Designing an antibody Fv against a BlaI/MecI/CopY family regulator

Charged side chains on a protein surface are already well served by water, so a binder has to repay the cost of burying them. That was the problem at this site on a BlaI/MecI/CopY family transcriptional regulator from an Acidimicrobiales bacterium. Its helices, loop and strands mixed acidic and basic groups with a few nonpolar side chains and some exposed backbone.

Target sequence: MGALEKAVMDVVWTDGGWMAPGEVHALLASERGLAYTTVTTVMVRLFDKGRLERRKDGRAFAYHPTSTRTEWAAAQMDQALGAVVDRRSTLTHFLDRLDDADRTQIRRMLIAKEHS

Starting Fv: VH: DVQLQESGPSLVKPSQTLSLTCSVTGDENRHNRASWIRKFPGNRLEYMGYVFYRGSPEYNPSLKSRISITRDTSKNQYYLDLNSVTTEDTATYYCANNGGKYWGQGTLVTVSA VL: DIVLTQSPATLSVTPGNSVSLSCRASQSLKGMMHWYQQKSHESPRLLIKYNHLLESGIPSRFRGRGRGTRFRLSINSVETEDFGMYFCQQRKSRPVTFGGGTKLEIK

In silico complex, binder last:
Amino acid sequence: MGALEKAVMDVVWTDGGWMAPGEVHALLASERGLAYTTVTTVMVRLFDKGRLERRKDGRAFAYHPTSTRTEWAAAQMDQALGAVVDRRSTLTHFLDRLDDADRTQIRRMLIAKEHS
Amino acid sequence: DVQLQESGPSLVKPSQTLSLTCSVTGDENRHNRASWIRKFPGNRLEYMGYVFYRGSPEYNPSLKSRISITRDTSKNQYYLDLNSVTTEDTATYYCANNGGKYWGQGTLVTVSA
Amino acid sequence: DIVLTQSPATLSVTPGNSVSLSCRASQSLKGMMHWYQQKSHESPRLLIKYNHLLESGIPSRFRGRGRGTRFRLSINSVETEDFGMYFCQQRKSRPVTFGGGTKLEIK
Repeated sequence: MGALEKAVMDVVWTDGGWMAPGEVHALLASERGLAYTTVTTVMVRLFDKGRLERRKDGRAFAYHPTSTRTEWAAAQMDQALGAVVDRRSTLTHFLDRLDDADRTQIRRMLIAKEHS
Repeated sequence: DVQLQESGPSLVKPSQTLSLTCSVTGDENRHNRASWIRKFPGNRLEYMGYVFYRGSPEYNPSLKSRISITRDTSKNQYYLDLNSVTTEDTATYYCANNGGKYWGQGTLVTVSA
Repeated sequence: DIVLTQSPATLSVTPGNSVSLSCRASQSLKGMMHWYQQKSHESPRLLIKYNHLLESGIPSRFRGRGRGTRFRLSINSVETEDFGMYFCQQRKSRPVTFGGGTKLEIK
């Protein structure tokens, strides 16, 4: 995912609602000097990739992400784990990088899943 | 036009679960998010959380242990459950959608013994 | 959590005069903030989204300004229907938070 695609997704995820390209452009242009048509092209591309969905809102489309930021991040983690040969070592390195609060939370979640 | 309306009890006893329904009309996509916001006496607004169209909620951390927000896509309804309420949960409860353009009328819920 | 501090708490104005309401954030919002009006016995009404964009149906006498951590809502030539509460809301960081409000009242 390119830098502008990431910037657009970050805006849409942060907003939490349906956004028109003009609204996304207003947020991004103040810091990036972007043309409106550049933002629209990226949003159509993200729609074509299934990262955004859209609906008519008056005379234009409004866009909404197809997943939450956390759902997308979890999918990226799963994909990364699926790409490695040594899953055990990979998981060990990941767990070693966690702080104590996160590690405790993961332990609680695993215990809960064993009892369901 | 999108319209939202809150419904549920106006009086709940302490330690019980507050359960509210948000009914949405005029939204044909069924992919919207709905948020719950409450206004305390003294005019303080608190964003409680929302549910994504696939039922994936995000909550205000201050409420995480007590709150559940869910959706019934077939009825175009969103639900708020707030467990173990106290008198401090007395507030007017609103549902809203689409970045805050559309709000329900609000429903006052009083928590009293 | 991002704290929004609105000032003044109460602002008295004679209709026809202009006012400016302040909202300060504990960290940069990057334009991810909205302004709401709430009159007695009504639901909040979205006025300004993303700091600068006037919501459909809102009079042009309302205008948002600011950037970073300092934001203002101006109302040119206040009308009698403008009296009520005004809230800023940030959407930059979860959880979404509101300012404490400014009461706009008749002088």

All structures and outcomes here came from computational prediction, and none was checked by experiment. Numbering is sequential along each chain and follows no antibody scheme. Binder residues carry a VH or VL prefix, and unprefixed residues belong to the target. Each step was built on, and compared with, the best design so far, called the current lead. At first that was the starting Fv, which could not be placed on the target with confidence.

1. VH N29I, in CDR-H1, gave a predicted loss in affinity. It replaced a small polar amide with a branched hydrocarbon, but neither version settled into a reliable binding mode, so no contact could explain the loss. The change was dropped.

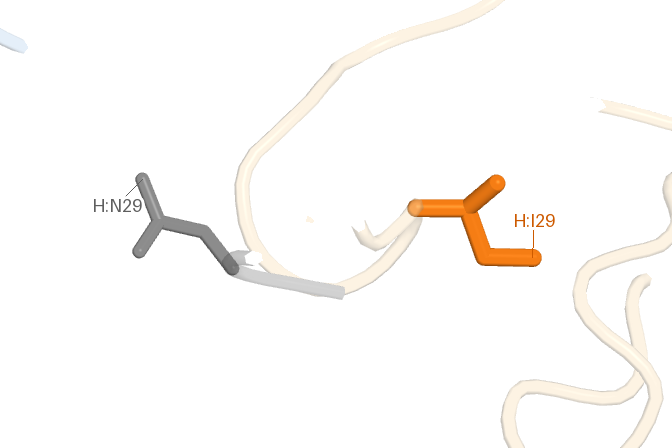
VH N29I, with the old binder laid onto the new pose and no target residue near enough to draw; close-ups show old side chains in gray, new ones in orange and target residues in blue. The close-ups each come from a single predicted structure, whose polar contacts are dashed; the description keeps to bonds found in a majority of the models.

2. Under VH G99N, VL K49V and VL K92T together, predicted affinity went down. These changes put a side chain on a CDR-H3 glycine and removed positive charges from the VL framework and CDR-L3. Losing lysines could be unhelpful near an acidic surface, but with the placement still uncertain that was only a guess. The starting Fv remained the current lead.

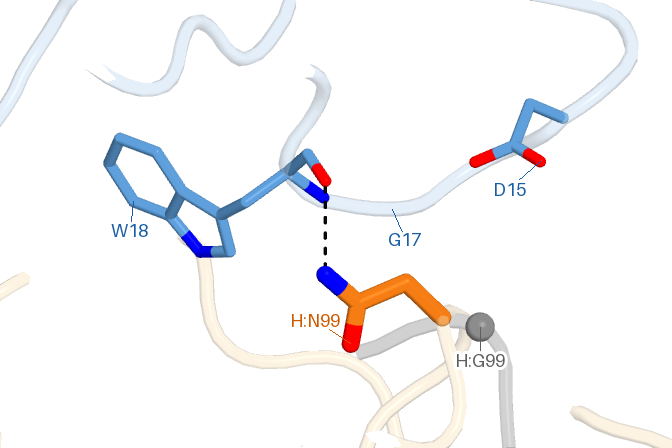
VH G99N, shown with target Asp15, Gly17 and Trp18.

3. Of the current lead and the variant with VH N98F and VL K30R, the better predicted binder was the variant. The model now gave a well-defined complex. VH Phe98, in CDR-H3, lay against Asp15, Gly16 and Gly17, while VL Arg30, in CDR-L1, formed a salt bridge with Asp10. Glycines leave their backbone open to a flat ring, and arginine offers a carboxylate more hydrogen-bond donors than lysine does. Either change or both could have been responsible, and both were carried forward.

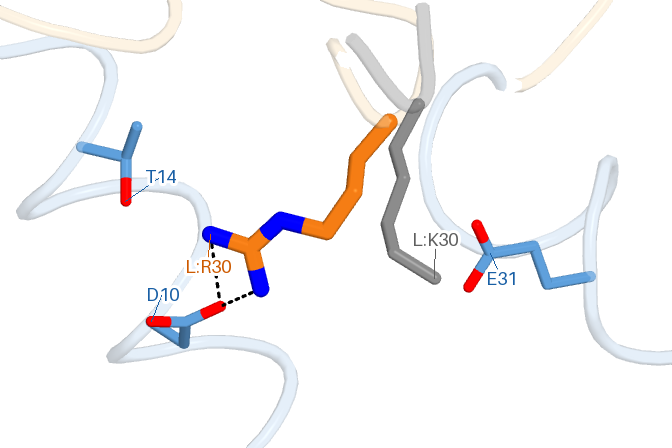
VL K30R, shown with target Asp10, Thr14 and Glu31.

4. With VH R54N swapped in, the Fv was predicted to be a much weaker binder. VH Arg54, in CDR-H2, had formed a salt bridge with Glu53 on the target's strands. Asparagine is shorter and neutral, and with it the complex lost its defined orientation. Because this was a lone change, it was good evidence that the arginine mattered, probably through its charge and reach. The arginine stayed.

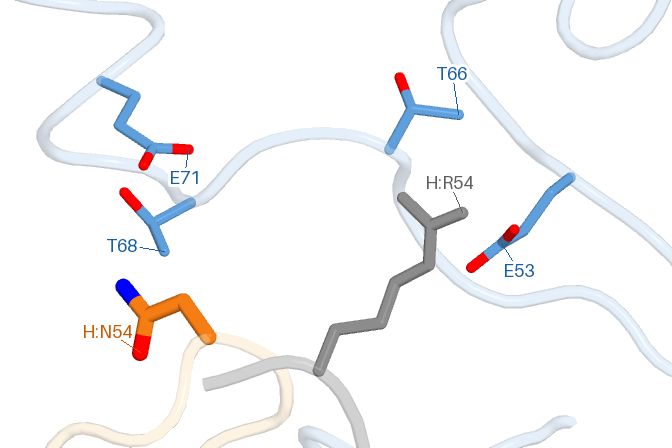
VH R54N, shown with target Glu53, Thr66, Thr68 and Glu71.

5. For VH R54H, VL R30K and VL Y50I together, the predicted call was far worse. The two arginines had paired with Glu53 and Asp10. VL Tyr50, in CDR-L2, had hydrogen-bonded to Asp15 and rested against Asp15, Met19, Glu23 and Leu27. Histidine is short and mostly neutral, lysine keeps the charge without the guanidinium group, and isoleucine has neither ring nor hydroxyl. The variant had no dependable placement and was discarded, with the blame impossible to divide.

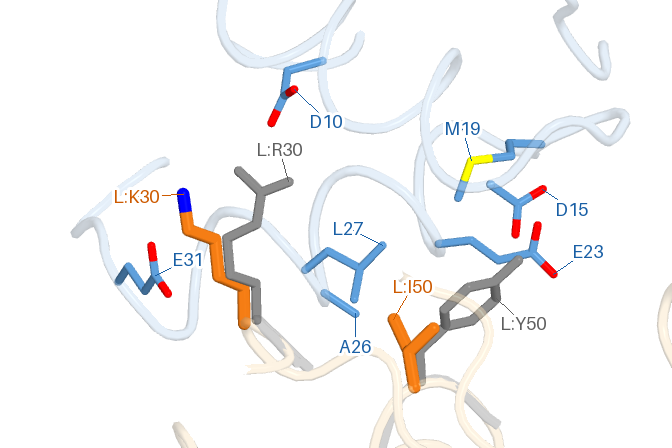
VL Y50I and VL R30K, overlaid on the earlier design's pose, with target residues including Asp10, Asp15, Met19, Glu23 and Leu27.

6. VL Y50V, modelled against the target, gave a large loss in affinity. This time the tyrosine was changed alone, and that was enough to leave the binding mode unresolved. Valine cannot donate a hydrogen bond to Asp15 and is probably too small to cover the surface from Met19 to Leu27. Isoleucine in the previous step would have had similar shortcomings. VL Tyr50 was retained.

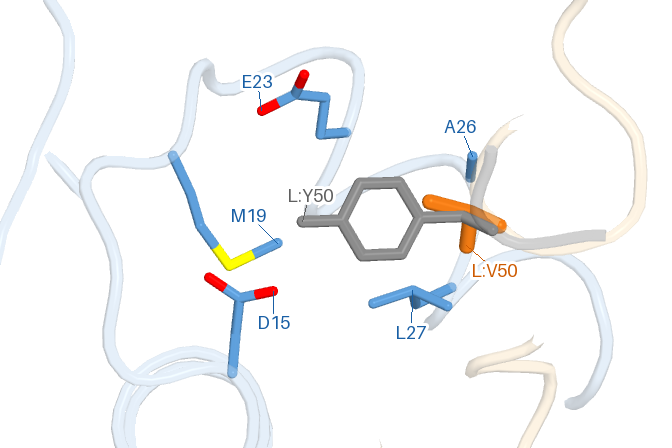
VL Y50V, overlaid on the earlier design's pose, with target Asp15, Met19, Glu23, Ala26 and Leu27.

7. Under VH N32D, computed affinity went up. VH Asn32, in CDR-H1, had only grazed Arg55, whereas the aspartate formed a salt bridge with it. The two side chains are almost the same size and shape, so the gain most likely came from placing a negative charge beside a positive one. Although much of the site was acidic, this spot favored an acid on the binder. The variant became the current lead.

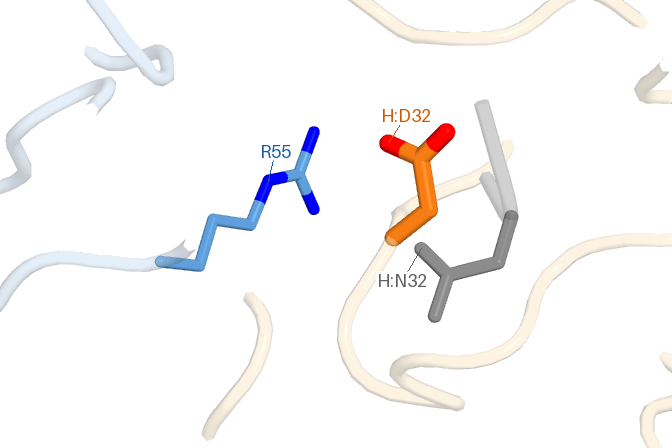
VH N32D, shown with target Arg55.

8. Between the current lead and the variant with VL R30V and VL L53N, the better predicted binder was the current lead, by a wide margin. VL Arg30 had paired with Asp10, and VL Leu53, in CDR-L2, had sat against Glu23 and Ala26 on a helix. Valine removed the charge, while asparagine put a polar group where a hydrocarbon had fitted. Either could explain why the model no longer placed the Fv reliably, and neither was kept.

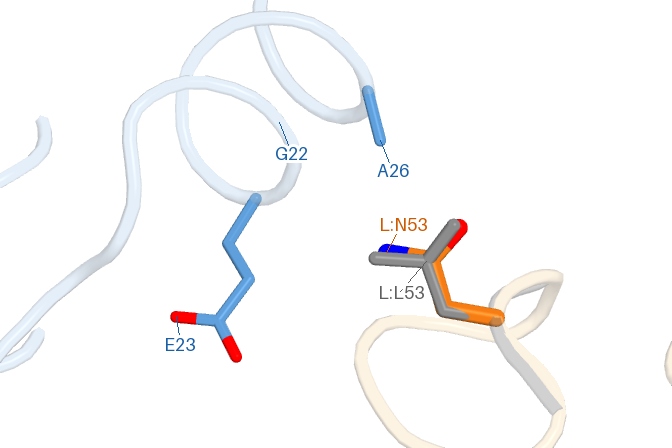
VL L53N, overlaid on the earlier design's pose, with target Gly22, Glu23 and Ala26.

9. Swapping in VH N29D and VH F98T left a weaker binder in the prediction. VH Asn29 had brushed Arg55, but the aspartate made no consistent contact, so a second acid in this loop did not yield a second salt bridge. VH Thr98 only skimmed Gly16 and Gly17, where the phenylalanine had covered both and Asp15 too. The lost coverage was a plausible cause, though the two changes were not separated. Both were dropped.

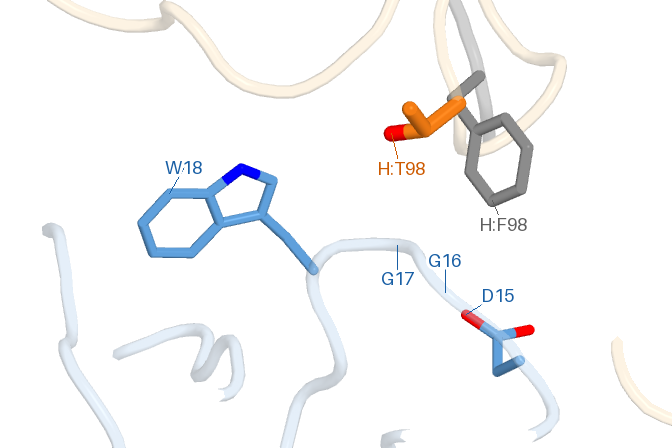
VH F98T, shown with target Asp15, Gly16, Gly17 and Trp18.

10. VH D32G with VH Y53F drew a predicted call of far worse. Glycine removed the carboxylate that had paired with Arg55. VH Tyr53, in CDR-H2, had leaned on Glu53 and His64 and hydrogen-bonded to Glu53, and phenylalanine kept the ring without the hydroxyl. Two polar links to the strands were thus removed at once, and the binding mode became uncertain. The hydroxyl's own worth remained unknown, and the current lead stood.

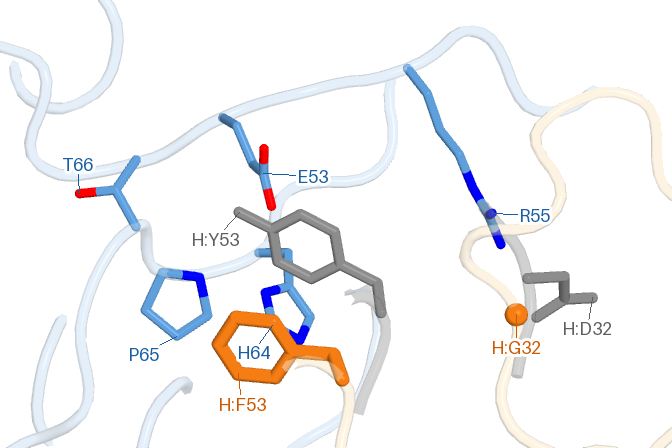
VH Y53F and VH D32G, shown with target residues including Glu53, Arg55 and His64.

11. The variant with VH F52I and VH F98S showed a large predicted loss in affinity. VH position 52, in CDR-H2, had no stable contact with either side chain. VH Ser98 lost the phenylalanine's hold on Asp15, Gly16 and Gly17. Elsewhere, VL Tyr50 stopped packing against Asp15 and VH Arg33 gained a hydrogen bond to the Asp15 backbone, suggesting a shifted interface. As in step 9, a small residue at VH 98 accompanied a loss, though an indirect effect of VH F52I could not be excluded. Neither change was kept.

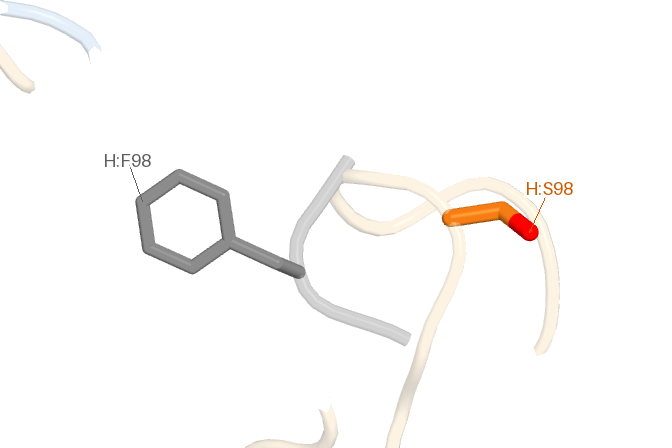
VH F98S, with the old binder laid onto the new pose and no target residue near enough to draw.

12. Under VL K49V and VL R91Q, predicted affinity fell sharply. VL Lys49, although a framework residue, had formed a salt bridge with Glu23, and VL Arg91, in CDR-L3, had formed one with Asp15. Both replacements were neutral, and no trustworthy complex emerged. The acids probably needed their countercharges, but the pair could not show which bridge mattered more. Both basic residues stayed.

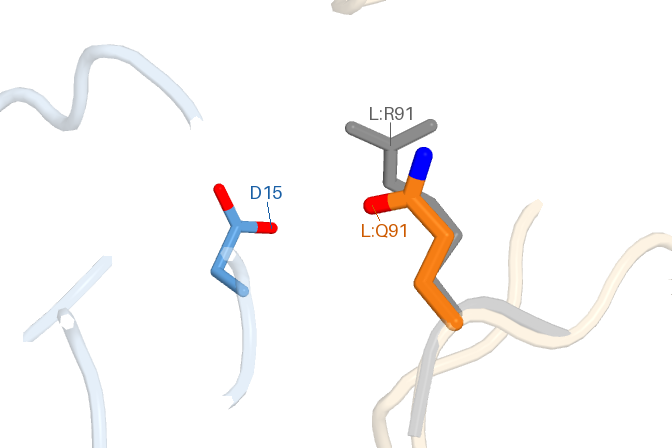
VL R91Q, overlaid on the earlier design's pose, with target Asp15.

13. Of the current lead and the variant with VL R30N and VL M32V, the current lead was predicted to bind far better. Asparagine could not reproduce the salt bridge to Asp10. VL Met32, also in CDR-L1, had reached Thr14 and Leu27, which the shorter valine might struggle to do. The Fv again lacked a clear placement, and the changes were dropped. Every replacement of VL Arg30 had been part of a large loss, but always alongside other changes.

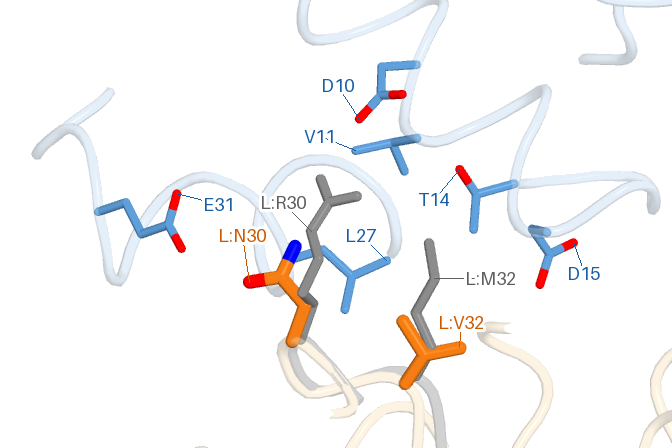
VL M32V and VL R30N, overlaid on the earlier design's pose, with target residues including Asp10, Thr14 and Leu27.

14. With VH H31R and VH R33F swapped in, the Fv ended up a stronger predicted binder. In CDR-H1, VH His31 had made only glancing contact with Trp18 and Arg55, as had VH Arg33 with Gly16 and His64. The new VH Arg31 lay along Trp18, made a backbone hydrogen bond with it and formed a salt bridge with Glu53. VH Phe33 nestled against Gly17, Trp18 and His64. Meanwhile VL Arg30 gained a hydrogen bond to Thr14, VH Phe98 lost its packing on Asp15, and VL Arg94 lost a hydrogen bond to the Thr14 backbone. Closer contact around Trp18 and the added charge pair probably outweighed those losses, and both changes were carried forward.

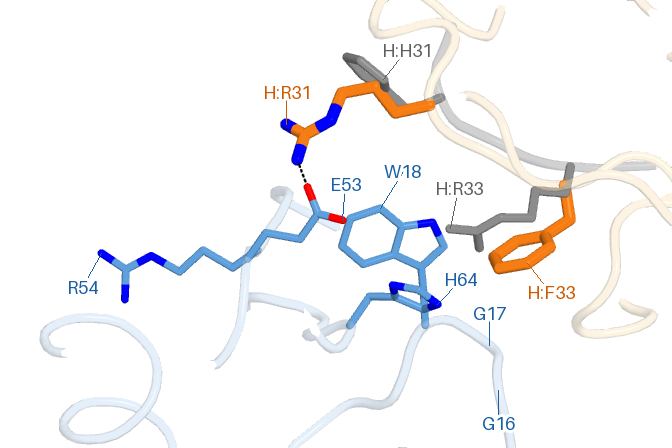
VH H31R and VH R33F, shown with target residues including Gly17, Trp18, Glu53 and His64.

15. For VL L29V, VL M32F and VL K92G together, the predicted call was better. VL Phe32 kept the methionine's contacts with Thr14 and Leu27 and added Val11 and Asp15, suggesting that a broad ring filled this partly nonpolar patch more fully. VL position 29 had no lasting contact before or after, and VL position 92 stayed just at the edge of Thr14. The phenylalanine was the most visible explanation, but the other two could have altered loop shape. All three entered the current lead.

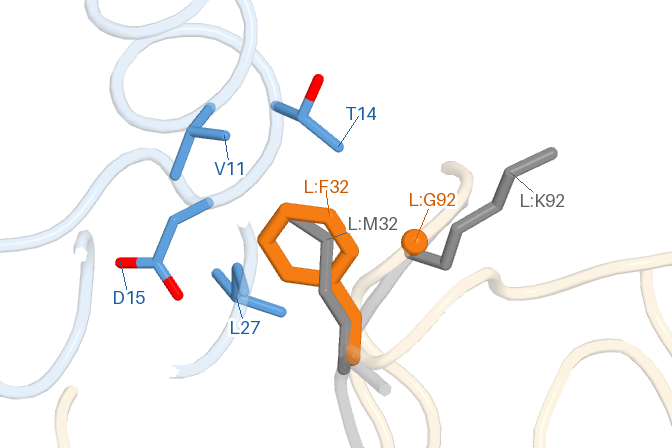
VL M32F and VL K92G, shown with target Val11, Thr14, Asp15 and Leu27.

16. VH R30T, modelled against the target, gave essentially no change in affinity. Neither arginine nor threonine at this CDR-H1 position held a persistent contact. Unlike VH Arg54, this arginine had no regular partner on the target, which probably explains why its charge was dispensable. The current lead was kept.

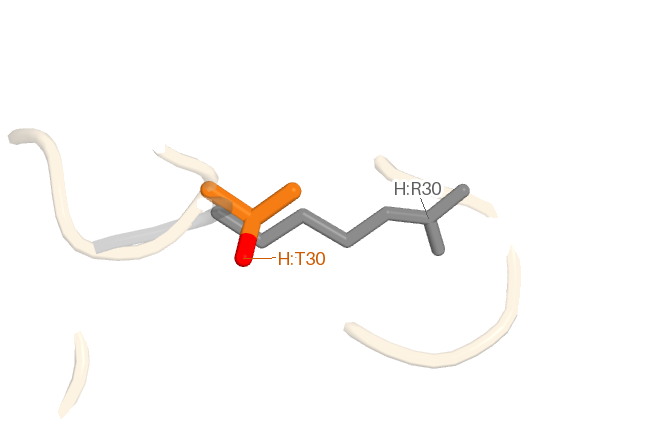
VH R30T, with no target residue near enough to draw.

The best design overall was the one from step 15. It carried VH H31R, N32D, R33F and N98F, together with VL L29V, K30R, M32F and K92G. It had a confidently modelled interface and was predicted to bind far better than the starting Fv.

Final Fv: VH: DVQLQESGPSLVKPSQTLSLTCSVTGDENRRDFASWIRKFPGNRLEYMGYVFYRGSPEYNPSLKSRISITRDTSKNQYYLDLNSVTTEDTATYYCANFGGKYWGQGTLVTVSA VL: DIVLTQSPATLSVTPGNSVSLSCRASQSVRGFMHWYQQKSHESPRLLIKYNHLLESGIPSRFRGRGRGTRFRLSINSVETEDFGMYFCQQRGSRPVTFGGGTKLEIK

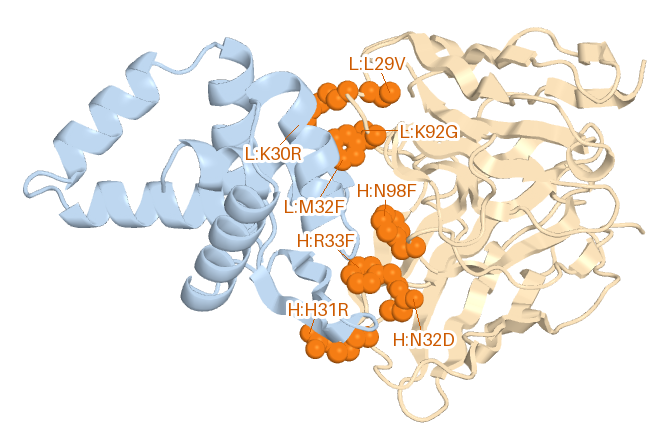
The whole final complex, with the target in pale blue, the binder in pale orange and side chains that differ from the start as orange spheres.

For this target, the predictions favored charges matched to specific partners. On the helical side, that meant VL Arg30 at Asp10, VL Arg91 at Asp15 and VL Lys49 at Glu23. On the strands, it meant VH Arg31 and VH Arg54 at Glu53, with an acid, VH Asp32, facing Arg55. Hydrogen bonds from VH Tyr53 to Glu53, VH Asn29 to the Lys56 backbone and VL Arg94 to the Asp15 backbone rounded out the final model's polar network.

Between those charges, the predictions favored broad, mostly aromatic side chains. VL Tyr50 covered Met19, Glu23 and Leu27 while hydrogen-bonding to Asp15, with VL Leu53 nearby at Ala26. VL Phe32 filled the patch formed by Val11, Thr14 and Leu27. VH Phe98 lay over Asp15 to Gly17 in the final model, and VH Phe33, VH Phe52 and VH Tyr53 gathered around Trp18 and His64.

The clearest single-change evidence supported VH Arg54, VL Tyr50 and VH Asp32, while the rest came from grouped changes or modelled contacts. On that basis, the things to avoid were neutralizing a paired charge and shrinking a well-seated ring to a small side chain. Adding or removing a charge with no partner, as at VH 29 and VH 30, showed no sign of a predicted benefit.